The starting design is a nanobody modelled against subunit E of a V-type proton ATPase from Bacillota.

Target sequence: MLDEKMKLEEYFKEEIQRVSDIQISGIEREIEQIRKKTIASLEQSAQTEAGMLRETELREMQSEHAIALSRLHEDTNRKLMAKRKELNEAVFDEVKQRMLAYCESEAYKTMLLDKLDKLAEHAQEHAVLHMAKKDERYLKMLCERYGHGCVGEVDTSISIGGFLLACEDSGIVIDETFDTAIEEQRSWFYTNSGLFIK

Starting nanobody: QVQLQESGGGSVQAGGSLTLSCAASGYTDSIKVMGWFRQAPGKENEGVAAIYFSGGITTYADSVKGRFTISRDNAKDTVYLRMNSLKPEDTAIYYCASGRRRGSLFKDYDYWGQGTQVTVSS

A model of the two together, with the target as the first chain:
Amino acid sequence: MLDEKMKLEEYFKEEIQRVSDIQISGIEREIEQIRKKTIASLEQSAQTEAGMLRETELREMQSEHAIALSRLHEDTNRKLMAKRKELNEAVFDEVKQRMLAYCESEAYKTMLLDKLDKLAEHAQEHAVLHMAKKDERYLKMLCERYGHGCVGEVDTSISIGGFLLACEDSGIVIDETFDTAIEEQRSWFYTNSGLFIK
Amino acid sequence: QVQLQESGGGSVQAGGSLTLSCAASGYTDSIKVMGWFRQAPGKENEGVAAIYFSGGITTYADSVKGRFTISRDNAKDTVYLRMNSLKPEDTAIYYCASGRRRGSLFKDYDYWGQGTQVTVSS
């Protein structure tokens, strides 16, 4: 998180500074050209007319500079937001892959049993245990261990692992899925990472 | 950070039907549950129906079970409450709420709508 924030800030600062320096140099050369023309006009004609032309050109140039900076700022912000989204997606894809790999381990089976045993201390009657299709082989074992009329279902909304234990009659849902755990971390990161600055 | 907008309220005669909708906007990816609550004049706020997004798990208050149906449009971050066989005692301000909690589906909601009036005349 700190590395992502510092990388994003540094990228933003560097890009804005580079383009701003080029624009300022161009504007400075242009202003000098106008100044020379104004001075020549003053040598040959009334100061009022030369002064009006100079002020008009300066105001136009200042407006053009402000528009250019605004466009650069917006473009830079858009690129930073896109890169930040890309990096965030990559991080959570890696977490997902590690969780999927964990689901193939013997530790995963032990974790499922431990969580279920803890829930069985306050068992719900006629609960439905939901698991991903890849975990279908655990449904019967876990439901028999839980008891109390528990039945298992494959749930296509679960893609990573864990289980969801539900009792509609009592309005209780116990969501121990990895899918929810990742989304909770993503939501926390979105809230605390400054994504709202867009 | 999440805003909820109810619609579909109104007046209907007893035995009639209404469908309420609740559209969520803002950071809706964080929503795990949405529910409908109601408060009748002089009564406490009560849970009516809730839907947990994973698995489509629903629950209903006993007073509306069999008459009301909660459903979700996954593509639009919108939930609906179809209310059939309406009774005068269903008259209330109906509120939509959203949350991220696990456990009881009628508790710990984070965001609330402004409410929509449902009136059932005898």

Residues are numbered sequentially along each chain, without antibody numbering. All mutations are in the binder, and every residue numbered 130 or above belongs to the target.

The nanobody sits on a set of target strands and the helices beside them. From its CDR2 loop, Y52 and I57 cover the target's L164 and V173, Y52 hydrogen-bonds to D175, and S54, G55 and T59 add hydrogen bonds nearby. In CDR3, G103 and L105 pair their backbones with the target's V173 and G171, while R102 reaches D175 and E184.

Every structure and binding effect described here is a computational prediction, not a measurement. Each design is compared with the parent sequence, meaning the best one so far.

## Positions 27 and 57

Does Y27L+I57S sacrifice predicted binding strength? Yes, a great deal, and no reliable complex emerges. In the parent sequence, Y27 in CDR1 only grazes the target's Y190, whereas I57 lies against L164, A166, E168 and V173. A small, polar serine would leave that largely hydrophobic patch uncovered. This makes I57S the likelier cause, though the two mutations are not tested apart.

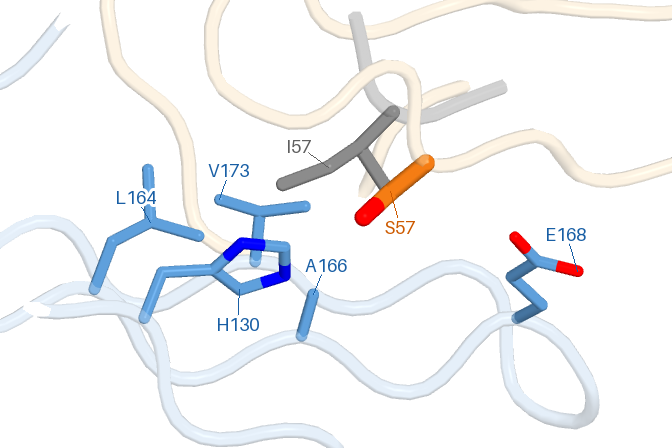
I57S near target residues H130, L164, A166, E168 and V173, with the old side chain gray, the new one orange and the target's residues blue. Each close-up shows one of several predicted models, with close polar atoms joined by dashes; only those that persist from model to model count as bonds in the text.

## Methionine at 52

Which direction does predicted affinity move with Y52M? Sharply downward, leaving the binder's placement uncertain. Tyrosine rests against the target's L164, V173 and D175 and hydrogen-bonds to the aspartate. Methionine is hydrophobic but has neither a rigid ring nor a hydroxyl, so it probably replaces these interactions poorly.

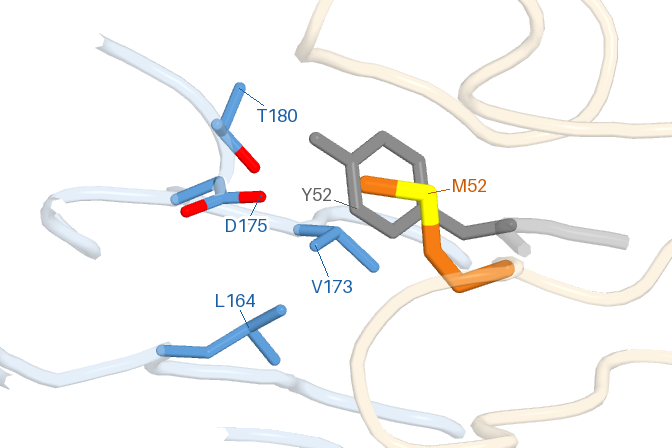
Y52M with target residues L164, V173, D175 and T180.

## Histidine at 52

Is the Y52H variant predicted to bind worse than the parent sequence? Yes, much worse, again without a dependable structure. Histidine has a ring and can donate a hydrogen bond, but it is shorter and more polar than tyrosine. It may be unable to cover the target's L164 and V173 while also reaching D175.

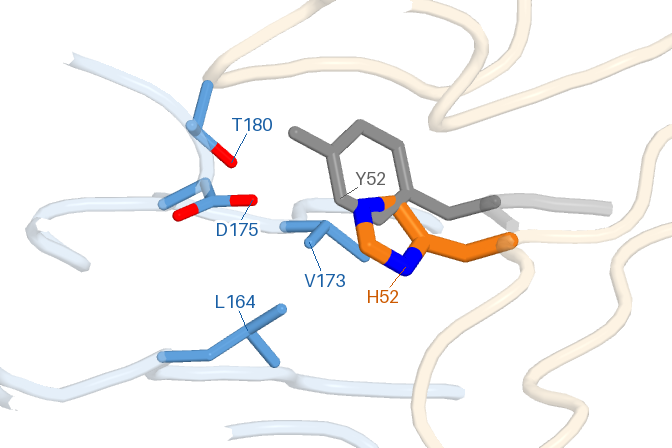
Y52H beside the target's L164, V173, D175 and T180.

## Threonine at 54

Verdict on S54T? Beneficial for predicted binding. Serine's hydrogen bond to the target's S157 gives way to contact between threonine and L164. The added methyl group plausibly extends CDR2's coverage of the hydrophobic patch, outweighing the lost bond. S54T joins the parent sequence.

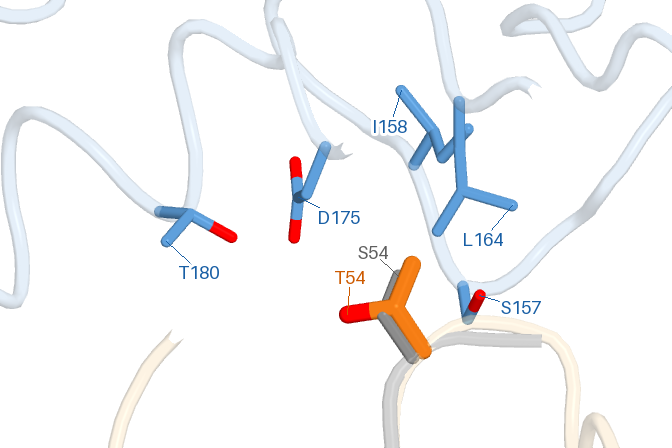
S54T among target residues S157, I158, L164, D175 and T180.

## Positions 30 and 103

Does S30Q+G103E sacrifice modelled binding strength? No, strength improves. In CDR1, Q30 settles against the target's S187, which serine only brushed, while Y27 loses contact with S187 and Y190. In CDR3, E103 keeps glycine's backbone hydrogen bond to V173 and adds a side chain that lies against I174. Either new contact could explain the gain, and both mutations are carried forward.

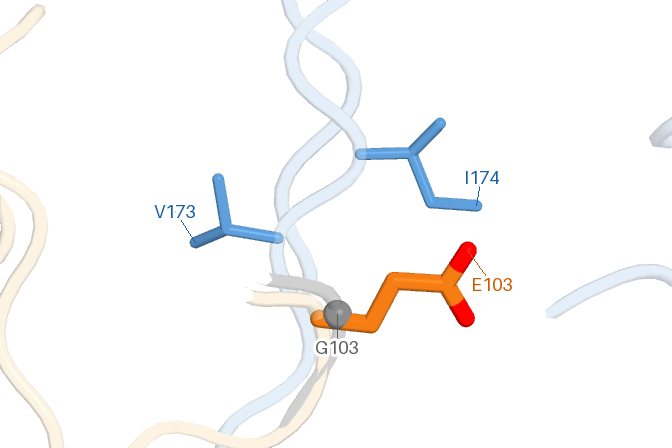
G103E with the target's V173 and I174.

## Alanine at 59

Which way does computed affinity move with T59A? Nowhere; it stays about level. Threonine hydrogen-bonds to the backbone of the target's E168 and rests on G171, while alanine hardly reaches either. Those contacts therefore seem to contribute little. With no gain, the parent sequence keeps T59.

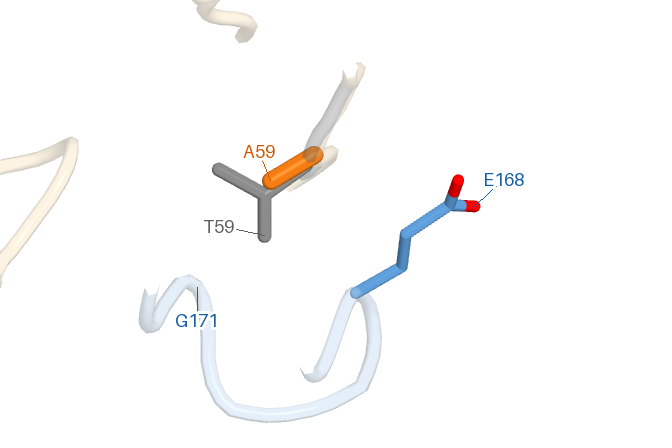
T59A next to target residues E168 and G171.

## Positions 59 and 105

Is the T59L+L105Q variant expected to bind worse than the parent sequence? Yes, far worse, with no trustworthy placement on the target. Leucine at 59 cannot make threonine's hydrogen bond to E168, but alanine managed without it. The trouble may instead be leucine's bulk, or a polar glutamine where L105 covered the target's G171 and V173. This design cannot separate the two.

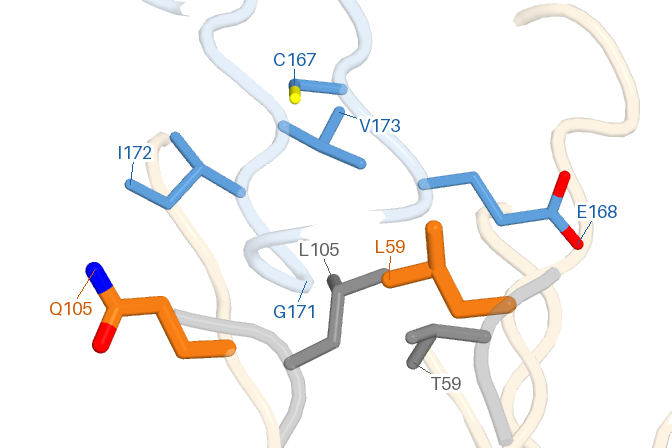
T59L+L105Q with target residues C167, E168, G171, I172 and V173.

## Leucine at 104

Verdict on S104L? Strongly detrimental, by prediction. The serine in CDR3 skims the target's G171 and I172, and leucine merely skims G171. The losses appear elsewhere: K32 drops its hydrogen bond to T180, R101 stops resting on D175, and E103 leaves I174. Leucine may shift how the loop sits, disturbing its neighbours while gaining nothing itself.

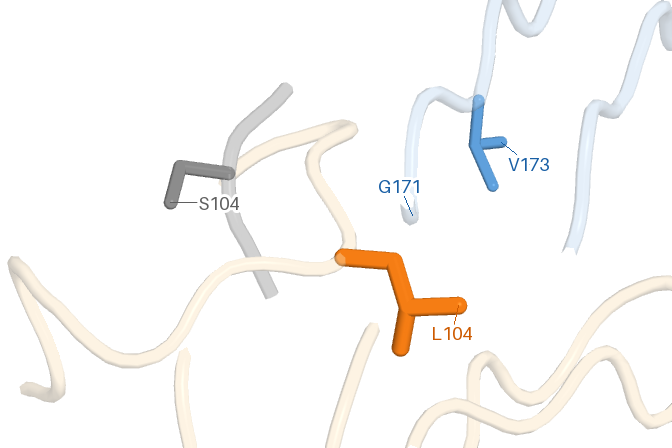
S104L near the target's G171 and V173, with the old binder laid onto the new pose.

## Isoleucine at 103

Does E103I sacrifice predicted binding strength? Yes, severely, and the complex can no longer be modelled with confidence. Glutamate pairs its backbone with the target's V173 and leans on I174, so a hydrophobic replacement might look attractive. Isoleucine, however, branches right beside the backbone, unlike glycine or glutamate, and may crowd this close pairing.

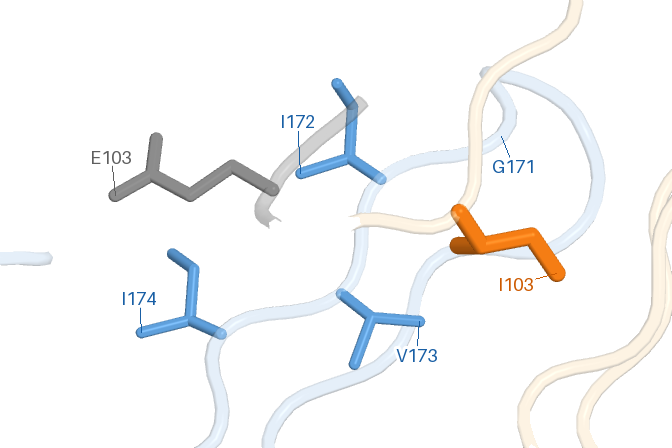
E103I with target residues G171, I172, V173 and I174, the variant laid onto the earlier design's pose.

## Serine at 59

Which direction does predicted affinity move with T59S? Essentially nowhere. Serine keeps the hydrogen bond to the backbone of the target's E168 but gives up the contact with G171. Together with the alanine result, this suggests that the position tolerates small residues, with or without a hydroxyl. T59 stays.

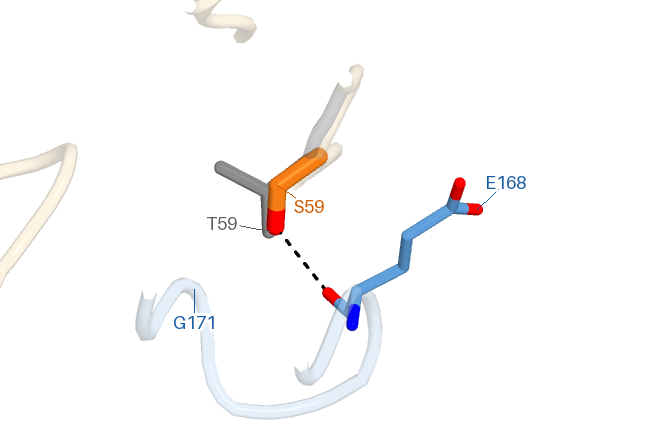
T59S beside the target's E168 and G171.

## Leucine at 57

Is the I57L variant a weaker predicted binder than the parent sequence? Yes, weaker. Isoleucine here touches the target's H130, L164, A166, E168 and V173, while leucine retains only A166 and V173. The two side chains are equal in size and similarly hydrophobic, so the position of the branch appears to decide how well the patch is covered.

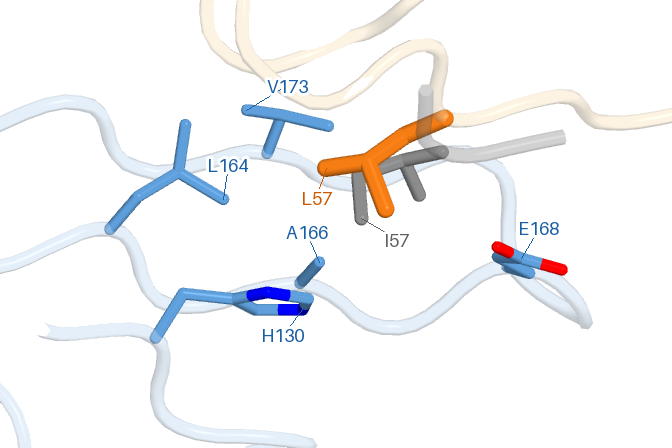
I57L among target residues H130, L164, A166, E168 and V173.

## Threonine at 105

Verdict on L105T? Highly detrimental to predicted binding, with no convincing docked structure. Leucine hydrogen-bonds through its backbone to the target's G171 and covers G171 and V173. Threonine could in principle make the same bond, so its shorter, more polar side chain is the likely problem. That also makes L105Q a plausible contributor to the earlier loss.

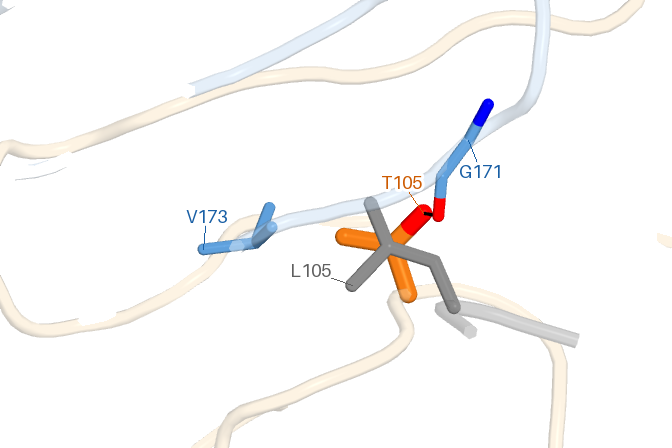
L105T with the target's G171 and V173.

## Positions 58 and 104

Does T58I+S104D sacrifice computed binding strength? No, strength is roughly preserved. Position 58 in CDR2 only brushes the target's E168, whether it is threonine or isoleucine. D104 makes fuller contact with I172 than serine does, without an overall gain. Compared with S104L, this hints that 104 prefers a compact polar residue. Neither mutation is kept.

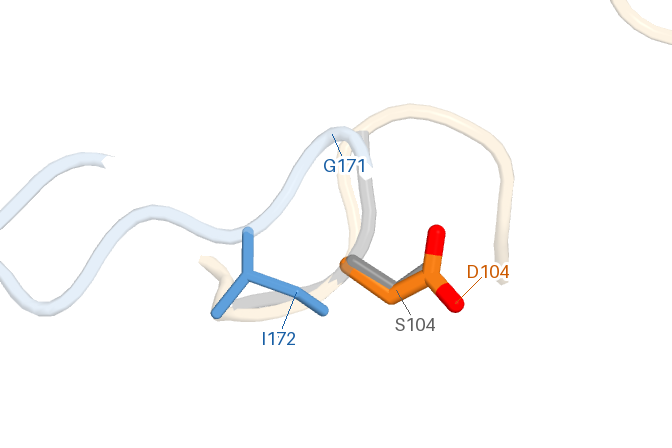
S104D next to target residues G171 and I172.

## Asparagine at 101

Which way does modelled affinity move with R101N? Downward. In the parent sequence, R101 in CDR3 hydrogen-bonds to the backbone of the target's D175, lies along D175 and T180, and forms a salt bridge with E184. The short, neutral asparagine makes no lasting contact, and E103 loses I174. The neighbouring R102 takes over the hydrogen bond and salt bridge, which may cushion the loss.

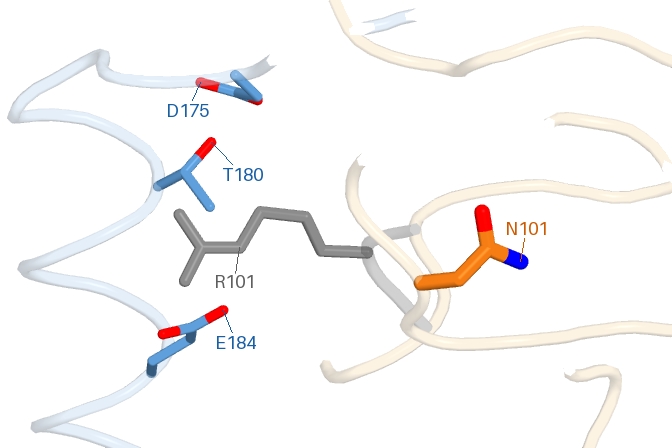
R101N with target residues D175, T180 and E184.

## Arginine at 54

Is the T54R variant predicted to bind worse than the parent sequence? No, it's better. Threonine rests only on the target's L164. Arginine keeps that contact and extends along I158, T177 and D179. It hydrogen-bonds to T177, T180 and the backbone of S157, and forms a salt bridge with E183.

The binder's K32 also trades its hydrogen bond to T180 for a salt bridge with E183, while I57 loses H130. Arginine probably suits this spot because its long stem covers hydrophobic surface and its positive tip reaches an acidic helix. R54 enters the parent sequence.

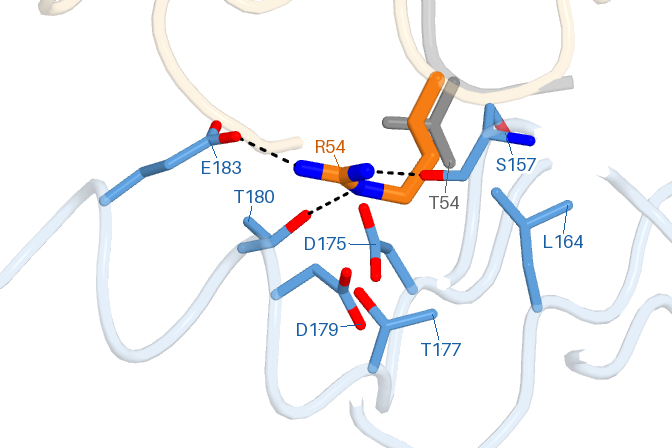
T54R among the target's S157, L164, D175, T177, D179, T180 and E183.

## Positions 52 and 101

Verdict on Y52L+R101L? Very detrimental in the prediction, which yields no reliable complex. Leucine can supply neither Y52's hydrogen bond to the target's D175 nor R101's salt bridge to E184, and it leaves hydrophobic groups facing acidic ones. Other substitutions at each position hurt on their own, so both mutations may contribute.

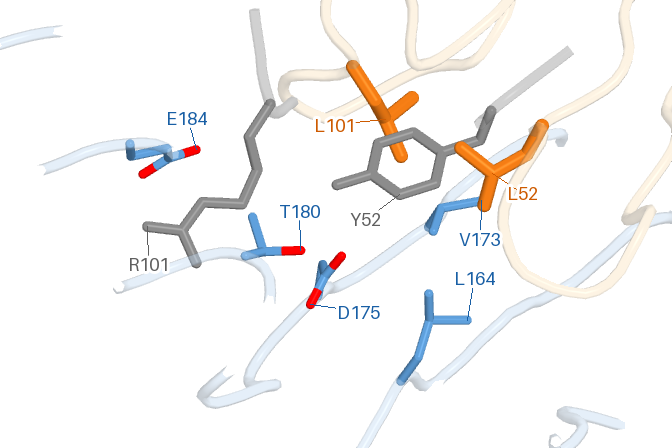
Y52L+R101L with target residues L164, V173, D175, T180 and E184.

## Phenylalanine at 52

Does Y52F sacrifice predicted binding strength? Yes, though less drastically than methionine or histidine did in the starting design. The ring still lies against the target's L164, V173 and D175, but the hydrogen bond to D175 is gone. R101 also lets go of D175 and T180, while R102 picks up D175 and E184 and I57 regains H130. The large ring seems to hold the binder in place, with the hydroxyl adding strength and perhaps organizing the contacts around D175.

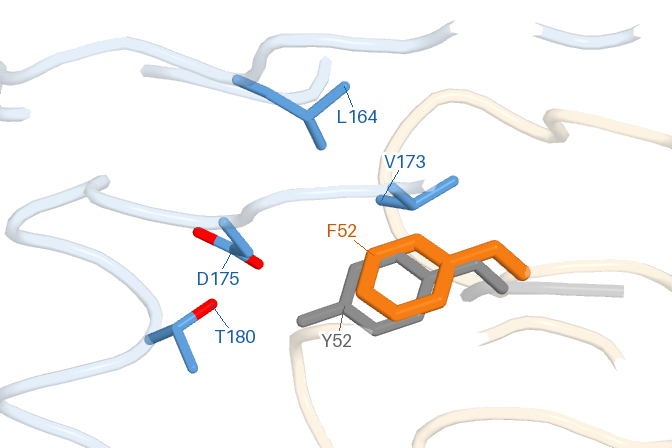
Y52F beside the target's L164, V173, D175 and T180.

## What the predictions favor

The best design overall is the one produced by T54R. It differs from the start by S30Q+S54R+G103E, has a confidently modelled interface, and is predicted to bind far better.

Final nanobody: QVQLQESGGGSVQAGGSLTLSCAASGYTDQIKVMGWFRQAPGKENEGVAAIYFRGGITTYADSVKGRFTISRDNAKDTVYLRMNSLKPEDTAIYYCASGRRRESLFKDYDYWGQGTQVTVSS

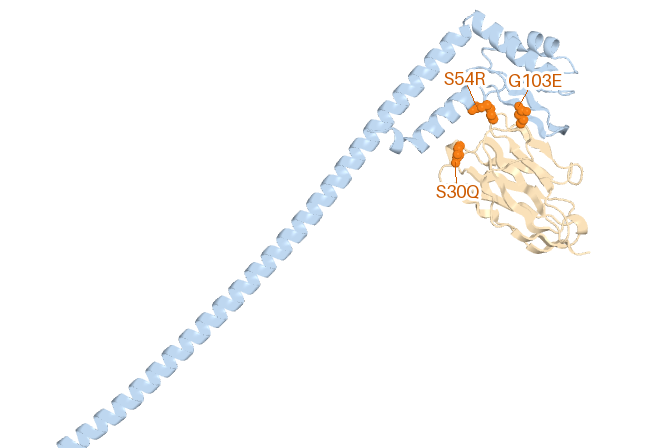
The whole final complex, with the target pale blue, the binder pale orange and the side chains that differ from the start as orange spheres.

Over the target's hydrophobic patch at L164, A166 and V173, the predictions favor closely fitted side chains: tyrosine at binder position 52, isoleucine at 57 and leucine at 105. Even the conservative Y52F and I57L lose ground, and more polar replacements fare worse still.

Along the target's G171 to I174 strand, they favor backbone pairing through binder positions 103 and 105. Glycine or glutamate fits at 103, although glutamate's benefit is seen only together with Q30. Isoleucine at 103 and leucine at 104 are best avoided, as added hydrophobicity there comes with large predicted losses.

Toward the target's acidic helix, they favor long, positive side chains, with R54 and K32 meeting E183 and R101 meeting E184. Position 59 is more forgiving and accepts threonine, serine or alanine about equally.